The target is a DUF309 domain-containing protein from Salinicoccus. Its binding site is mostly helical, with a patch of aromatic and aliphatic side chains bordered by many lysines and arginines and a few acidic residues.

Target sequence: MKTADLLEFYNELIIKQDYFECHEIMEEAWKSKAERTKEDPEVFLILMAVGEYHYRRGNIAGAVKSYRKALSIFDRRPFALEKGGLEPSIISIMESRLADMHDVRFSPLEFPLTQNILMELNSTYLPGMPYESFLKWRRTRHVTDEFTVNKHRMRDRRQVESDREAALKKRKHQD

The starting design is a minibinder of 78 residues: METKEEKLARELLEVAKEYREDDDNEEIENKFLDVLSEWHKAKYGEPADKENLEGYPFIDDYIEFLKESIEVYEEARQ

A model of the two together, with the target as the first chain:
């Protein structure tokens, strides 16, 4: 997993909180591998982010499924979490969050990132912010922008509207 | 009369629902990806990338998208 892809992923995950974009970035990284499986570390990261996407949007069934699949991947094919930028506690945190999803309203998860990743995120994406200020700032980050929250649905609705407009033009030409 | 594209969209919707309920089933997954590729070919002129994870992580959103797309097909037939 390339450091640049990992930094871009965590910029979207914790700075922008654009969980759909997390999927886009890491799927591209996964597809660029010469040898890949659906149980690769990249797929774990994708499902972790997609779980947050669904949870934030109130699709609890989808969030539960994403988390279960991510945890199942790690159980069957453990990888060095620190090389993915995560502290080992992420596993127990995800298990606890999964157990509570039906009963607890979404709030952004404080992902247990390694110090190295946090320092690189700060220096790369928020270089004017002192590191201790960055750590405090990220704890309170809560993006509620409707476009970011519903990004996949917004893309789908644009496609449906485009198809409807095309069908309407075709009908007018036949009259 | 339904076009090939509309028929494929309806088939894809039903397979997507099966996939949602049993997404660890390799046979159902392959069926979903095959129908997705055929629908994509009918709609856009080229098949979908079957090694894409897009349908798998967002299956609920995709089902809603297909329902809306079918409404458009039905409107166009009037």
């Amino acid at each position: 997993m390339k450091t640049a892809d990992l930094l871009e992923f965590y910029n979207e995950l914790i700075i922008k909180q654009d969980y759909f974009e997390c999927h886009e970035i890491m799927e591209e990284a996964w597809k660029s591998k010469a040898e890949r499986t659906k149980e690769d570390p990249e797929v774990f990261l994708i499902l972790m982010a997609v779980g947050e996407y669904h949870y934030r949007r109130g699709n609890i069934a989808g969030a539960v499924k994403s988390y279960r699949k991510a945890l199942s991947i790690f159980d069957r094919r453990p990888f060095a979490l620190e090389k993915g930028g995560l502290e080992p506690s992420i596993i127990s945190i995800m298990e606890s969050r999964l157990a509570d999803m039906h009963d607890v309203r979404f709030s952004p998860l404080e992902f247990p990132l390694t110090q190295n990743i946090l320092m690189e995120l700060n220096s790369t994406y928020l270089p004017g912010m002192p590191y201790e200020s960055f750590l405090k700032w990220r704890r309170t980050r809560h993006v509620t922008d409707e476009f970011t929250v519903n990004k996949h649905r917004m893309r789908d609705r644009r496609q449906v509207e485009s198809d409807r407009e095309a069908a309407l033009k075709k009908r007018k030409h036949q009259d | 009369m339904e076009t090939k594209e509309e028929k494929l969209a309806r088939e894809l919707l039903e397979v997507a629902k099966e996939y949602r309920e049993d997404d660890d089933n390799e046979e159902i997954e392959n069926k979903f990806l095959d129908v997705l590729s055929e629908w994509h070919k009918a709609k856009y002129g080229e098949p979908a990338d079957k090694e894409n994870l897009e349908g798998y992580p967002f299956i609920d959103d995709y089902i809603e998208f297909l329902k809306e797309s079918i409404e458009v097909y039905e409107e166009a037939r009037q």

None of these binders has been made or assayed, so all structures and effects on binding are predictions.

In the starting model, binder L53 and P57 on helix 3 and F58 in the following loop cover the hydrophobic patch. Helix 4 runs along the target from H152 to R171, and acidic binder residues pair with the basic border. Each mutant is built on the working design, meaning the best one so far, and compared with it.

## Mutant 1: K43Y+F58N

K43Y+F58N is predicted to bind far more weakly. In the working design, K43 on helix 2 forms a salt bridge with target D163, and F58 nestles among target F20, H23, V50, Y53 and H152. Tyrosine removes the charge, and asparagine offers a small polar amide to a site that held a ring. Either could hurt, but the mutant has no reliable docked position to inspect. The starting design stays.

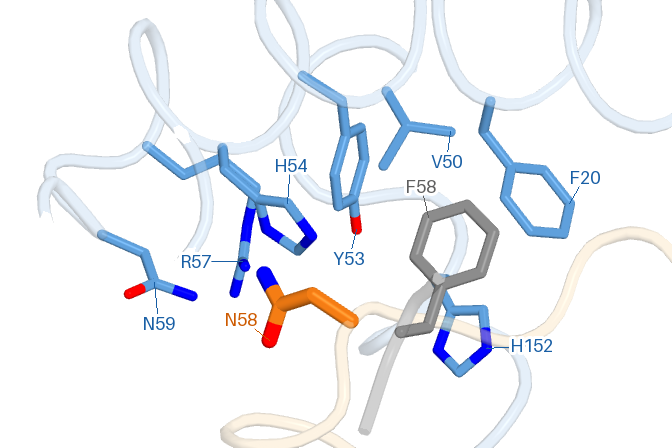
Binder F58N, overlaid on the earlier pose near target F20, V50, Y53 and H152, with the old side chain gray, the new one orange and target residues blue. The close-ups each come from a single predicted structure, whose polar contacts are dashed; the discussion ignores those that don't recur across predictions.

## Mutant 2: E29D+Y56D

With E29D+Y56D, predicted affinity decreases. Binder E29 on helix 2 pairs with target K38, while Y56 on helix 3 leans against target K69. Aspartate shortens the first side chain and replaces the second's broad surface with a charge. An acid near a lysine can look attractive, but the modelled complex is too uncertain to show any new pairing. Neither replacement is kept.

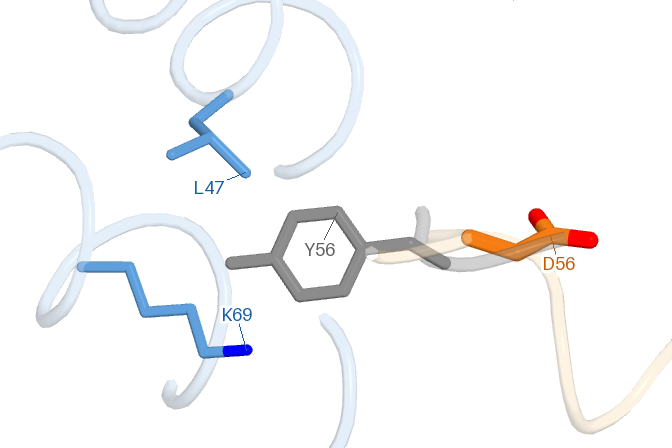
Binder Y56D beside target L47 and K69.

## Mutant 3: E29D+F58L

E29D+F58L is computed to be unfavorable and is dropped. Binder D29 still reaches target K38. L58 keeps contact with target F20, Y53 and H152 but loses H23 and V50. The likelier cause is therefore that leucine, although hydrophobic, fills this pocket less completely than a flat ring. A cost from E29D cannot be excluded.

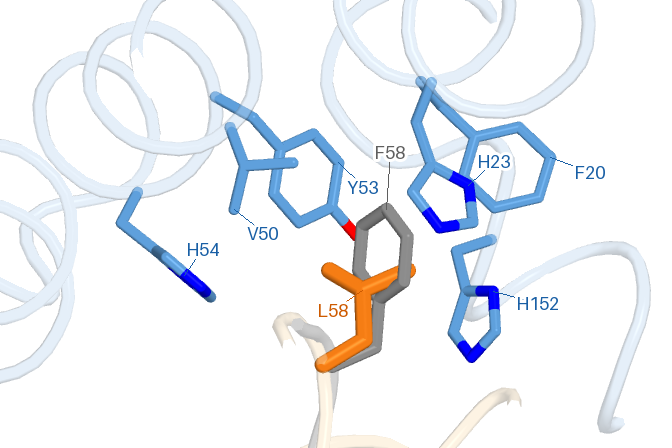
Binder F58L among target F20, H23, V50, Y53 and H152.

## Mutant 4: L53K+E54A

L53K+E54A leaves predicted affinity about the same. On helix 3, L53 originally lies against target E27, W30, K38 and I46, and E54 pairs with target R155. The new K53 only grazes that surface, while A54 settles against target W30. The salt bridges from binder D49 and E51 to target K31 and R36 also disappear. The contacts do not explain why so much loss costs so little. The working design is unchanged.

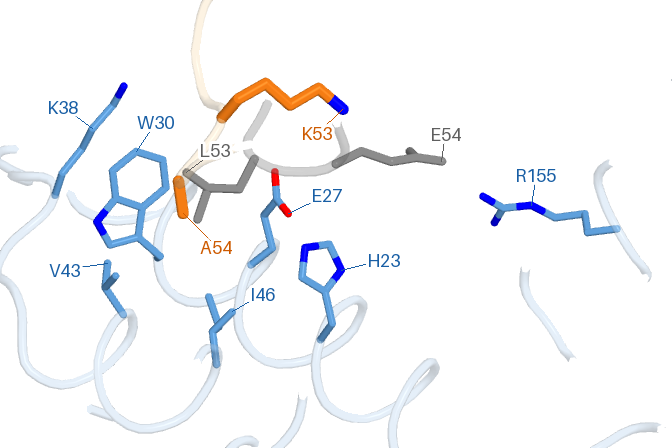
Binder L53K+E54A with target E27, W30, K38, I46 and R155.

## Mutant 5: D24W+V72W

The pair D24W+V72W is predicted to diminish binding. Binder D24, in a loop, forms a salt bridge with target K69, and V72 on helix 4 fits against target D163 and R164. Tryptophan removes the charge at one position and may be too bulky at the other, though there is no dependable pose to confirm this. Both are discarded.

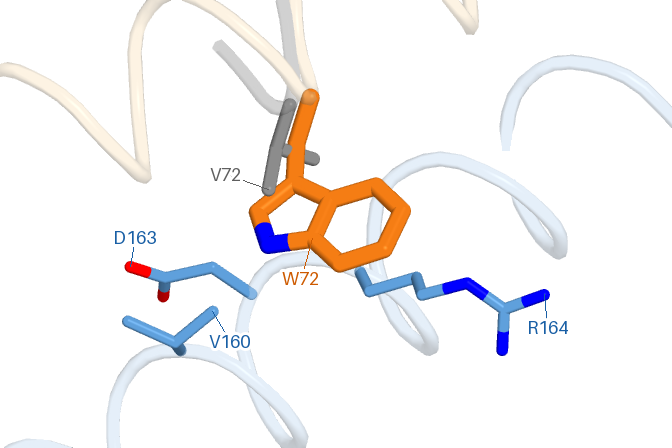
Binder V72W next to target V160, D163 and R164.

## Mutant 6: N52A+F58Q

Predicted affinity decreases for N52A+F58Q, so it is set aside. Binder N52, in the loop before helix 3, only brushes target E27 and K31, whereas F58 is closely surrounded. The mutant's placement is uncertain, but putting a polar glutamine in the aromatic pocket seems the more probable liability.

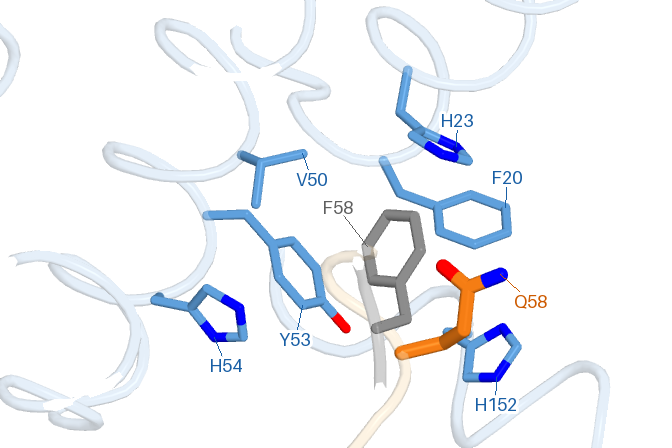
Binder F58Q with target F20, H23, V50, Y53 and H152.

## Mutant 7: Y56K+F58Y

Y56K+F58Y is computed to be strongly unfavorable. Lysine puts a positive charge where binder Y56 rested on target K69, which could cause repulsion. Tyrosine at 58 keeps the ring but adds a hydroxyl that the pocket must accommodate. With no trustworthy complex, this mutant alone cannot separate the two effects. It is not carried forward.

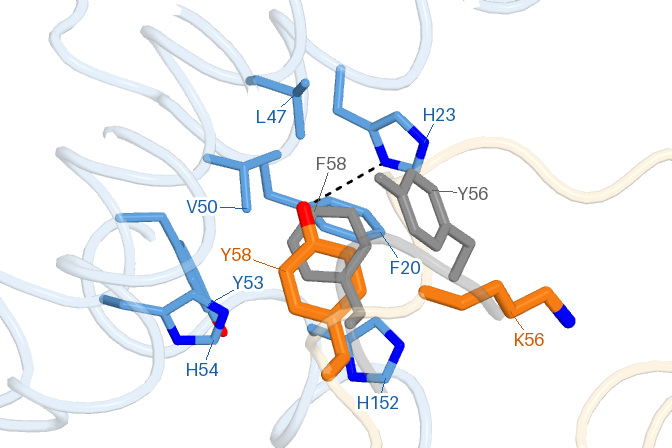
Binder Y56K+F58Y near target F20, H23, L47, V50 and Y53.

## Mutant 8: D23Y+D60A

D23Y+D60A is predicted to bind much more weakly and is rejected. Binder D23, in a loop, bridges to target K65 and K69, and D60 on helix 4 hydrogen-bonds to target N59. Tyrosine cannot form those salt bridges, and alanine has no polar side chain. Losing these polar anchors is a plausible cause, although the new arrangement is unresolved.

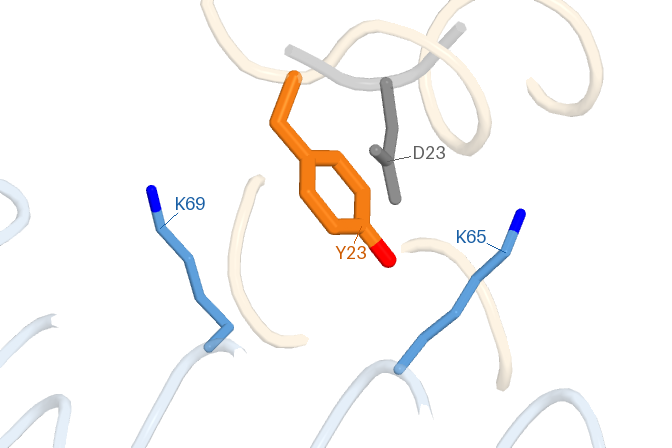
Binder D23Y beside target K65 and K69.

## Mutant 9: E51R+F58V

For E51R+F58V, predicted affinity decreases sharply. Binder E51, a loop residue, pairs with target R36, so arginine would set like charges together. Valine at 58 is short and branched, probably unable to span the pocket as phenylalanine does. Both explanations rest on the old contacts, because the mutant cannot be placed reliably. The working design stands.

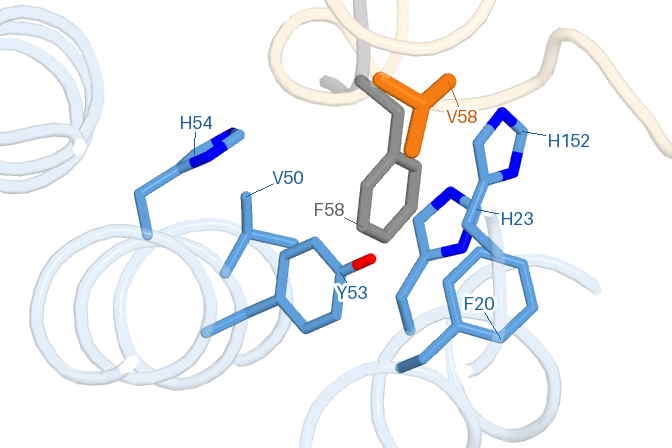
Binder F58V among target F20, H23, V50, Y53 and H152.

## Mutant 10: F58T+D60H

F58T+D60H is predicted to diminish binding greatly. Threonine resembles valine in shape and is more polar, so it likely leaves the aromatic pocket underfilled. Histidine may also disturb the hydrogen bond from binder position 60 to target N59. No convincing pose emerges, and neither replacement is retained.

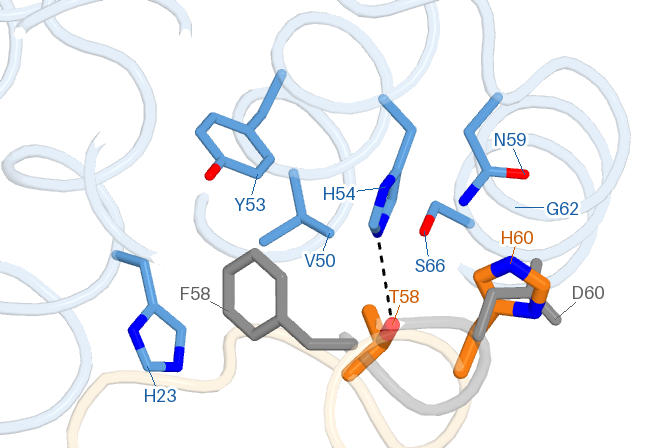
Binder F58T+D60H with target H23, V50, Y53, H54 and N59.

## Mutant 11: D23R+E54L

The D23R+E54L mutant is predicted to bind more weakly and is left behind. Both replacements remove acids that face basic residues: binder D23 meets target K65 and K69, and binder E54 meets target R155. The new geometry is uncertain. Since mutant 4 loses E54 without a net penalty, the charge reversal at 23 is the stronger suspect.

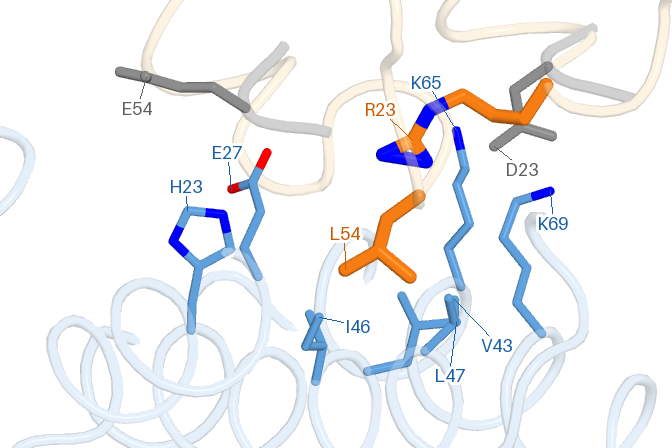
Binder D23R+E54L, overlaid on the earlier pose, with target H23, E27, I46, K65 and K69.

## Mutant 12: L36K+F58Y

L36K+F58Y is computed to be roughly neutral. Binder position 36 on helix 2 makes no lasting target contact as either residue. Y58 preserves the phenylalanine's packing and adds a hydrogen bond to target H23. The pocket thus appears to accept tyrosine, which points to Y56K as the likely problem in mutant 7. With no clear gain, the starting design remains in place.

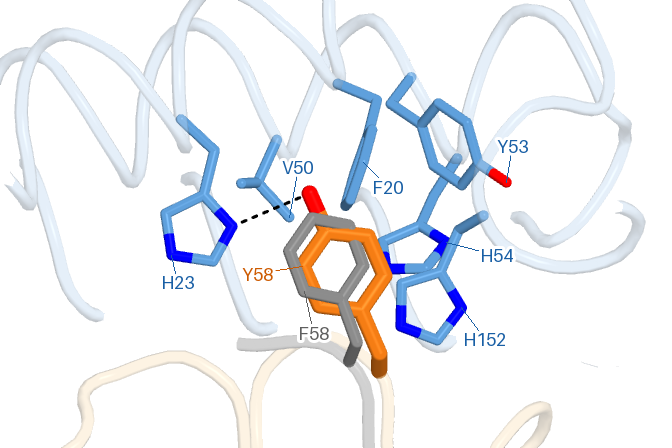
Binder F58Y amid target F20, H23, V50, Y53 and H152.

## Mutant 13: E54F+P57D

Predicted affinity hardly moves with E54F+P57D. On helix 3, F54 gives up the salt bridge to target R155 and only skims target E27. Binder P57 touches target V50 and has a backbone hydrogen bond with target H54. D57 keeps both and adds packing and a hydrogen bond with target H23. Gains and losses may cancel, and the pair is not adopted.

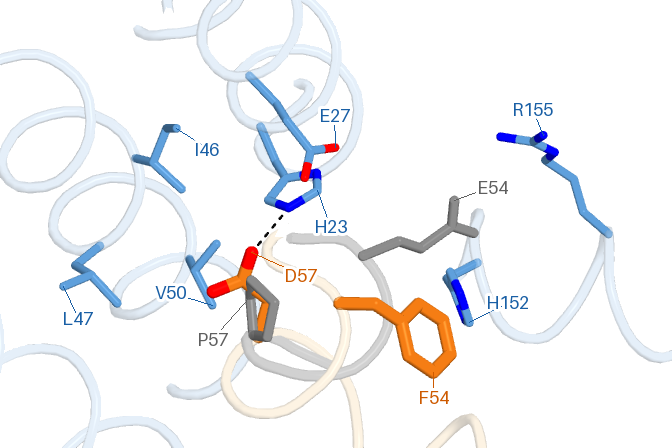
Binder E54F+P57D near target H23, E27, V50 and R155.

## Mutant 14: Y56Q+P57L

Y56Q+P57L is predicted to bind far more tightly and becomes the working design. Binder L57 retains the contact with target V50 and the backbone hydrogen bond with H54, and extends to target H23 and I46. Binder Q56 leaves target K69 and only lightly meets K38.

Nearby, binder E54 now rests against target H23 and hydrogen-bonds to H152, although it also approaches the like-charged target E24. Binder D24 loses its salt bridge to target K69. A reasonable inference is that leucine covers hydrophobic surface that proline could not reach, but the replacements come together, so neither can take sole credit.

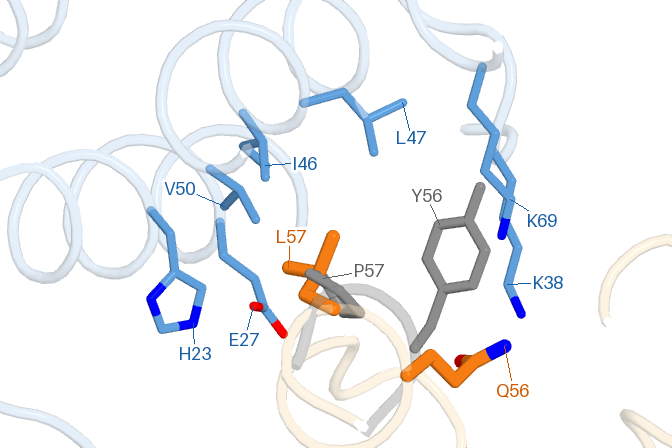
Binder Y56Q+P57L with target H23, K38, I46, V50 and K69.

## Mutant 15: L36M+N52S

Adding L36M+N52S is predicted to boost binding further, and both replacements are kept. Binder M36, like the leucine before it, has no persistent contact with the target. S52 hydrogen-bonds to target E27, which asparagine only brushed, while binder D23 loses its packing against target K65. Serine's short hydroxyl may be better placed for that carboxylate, though an indirect contribution from M36 remains possible.

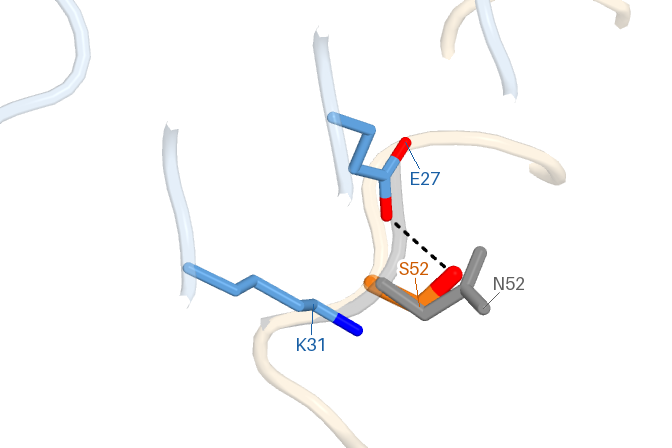
Binder N52S beside target E27 and K31.

## The final design and what the target wants

The best design overall is mutant 15, which carries L36M+N52S+Y56Q+P57L and is predicted to bind far more tightly than the start, in a confidently modelled complex.

Final sequence: METKEEKLARELLEVAKEYREDDDNEEIENKFLDVMSEWHKAKYGEPADKESLEGQLFIDDYIEFLKESIEVYEEARQ

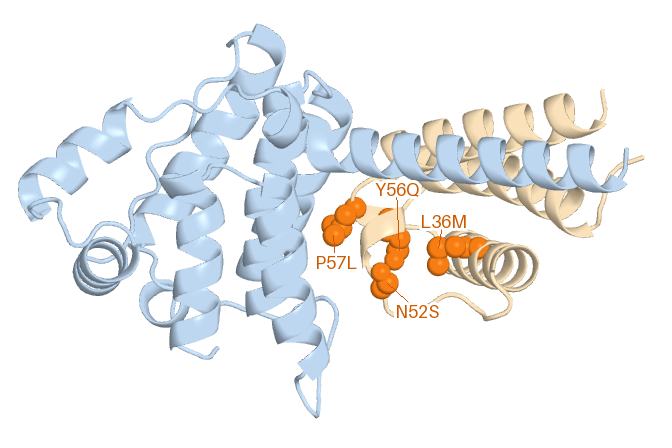
The whole final complex, with the target pale blue, the binder pale orange and side chains that differ from the start as orange spheres.

The predictions favor a well-filled hydrophobic center. That means an aromatic ring at binder position 58, phenylalanine or apparently tyrosine, against target F20, H23, V50, Y53 and H152. Beside it they favor leucine at 57, reaching target I46, together with glutamine at 56. A small hydrogen-bond donor at 52, tried alongside M36, seems to suit target E27. Binder positions 53 and 54 look more forgiving, while F65 and V72 supply the packing along helix 4.

Around that center, the favored design keeps acids at binder positions 23, 29, 49, 51, 61, 68 and 75 facing the target's lysines and arginines, with binder K43 paired to target D163 and binder D60 to target N59. The predictions argue against smaller, nonaromatic residues at 58, a charge of either sign at 56, removing the acids at 23, 51 or 60, and tryptophans at 24 and 72. All of these warnings come from paired replacements, and the one at 58 has the most consistent support.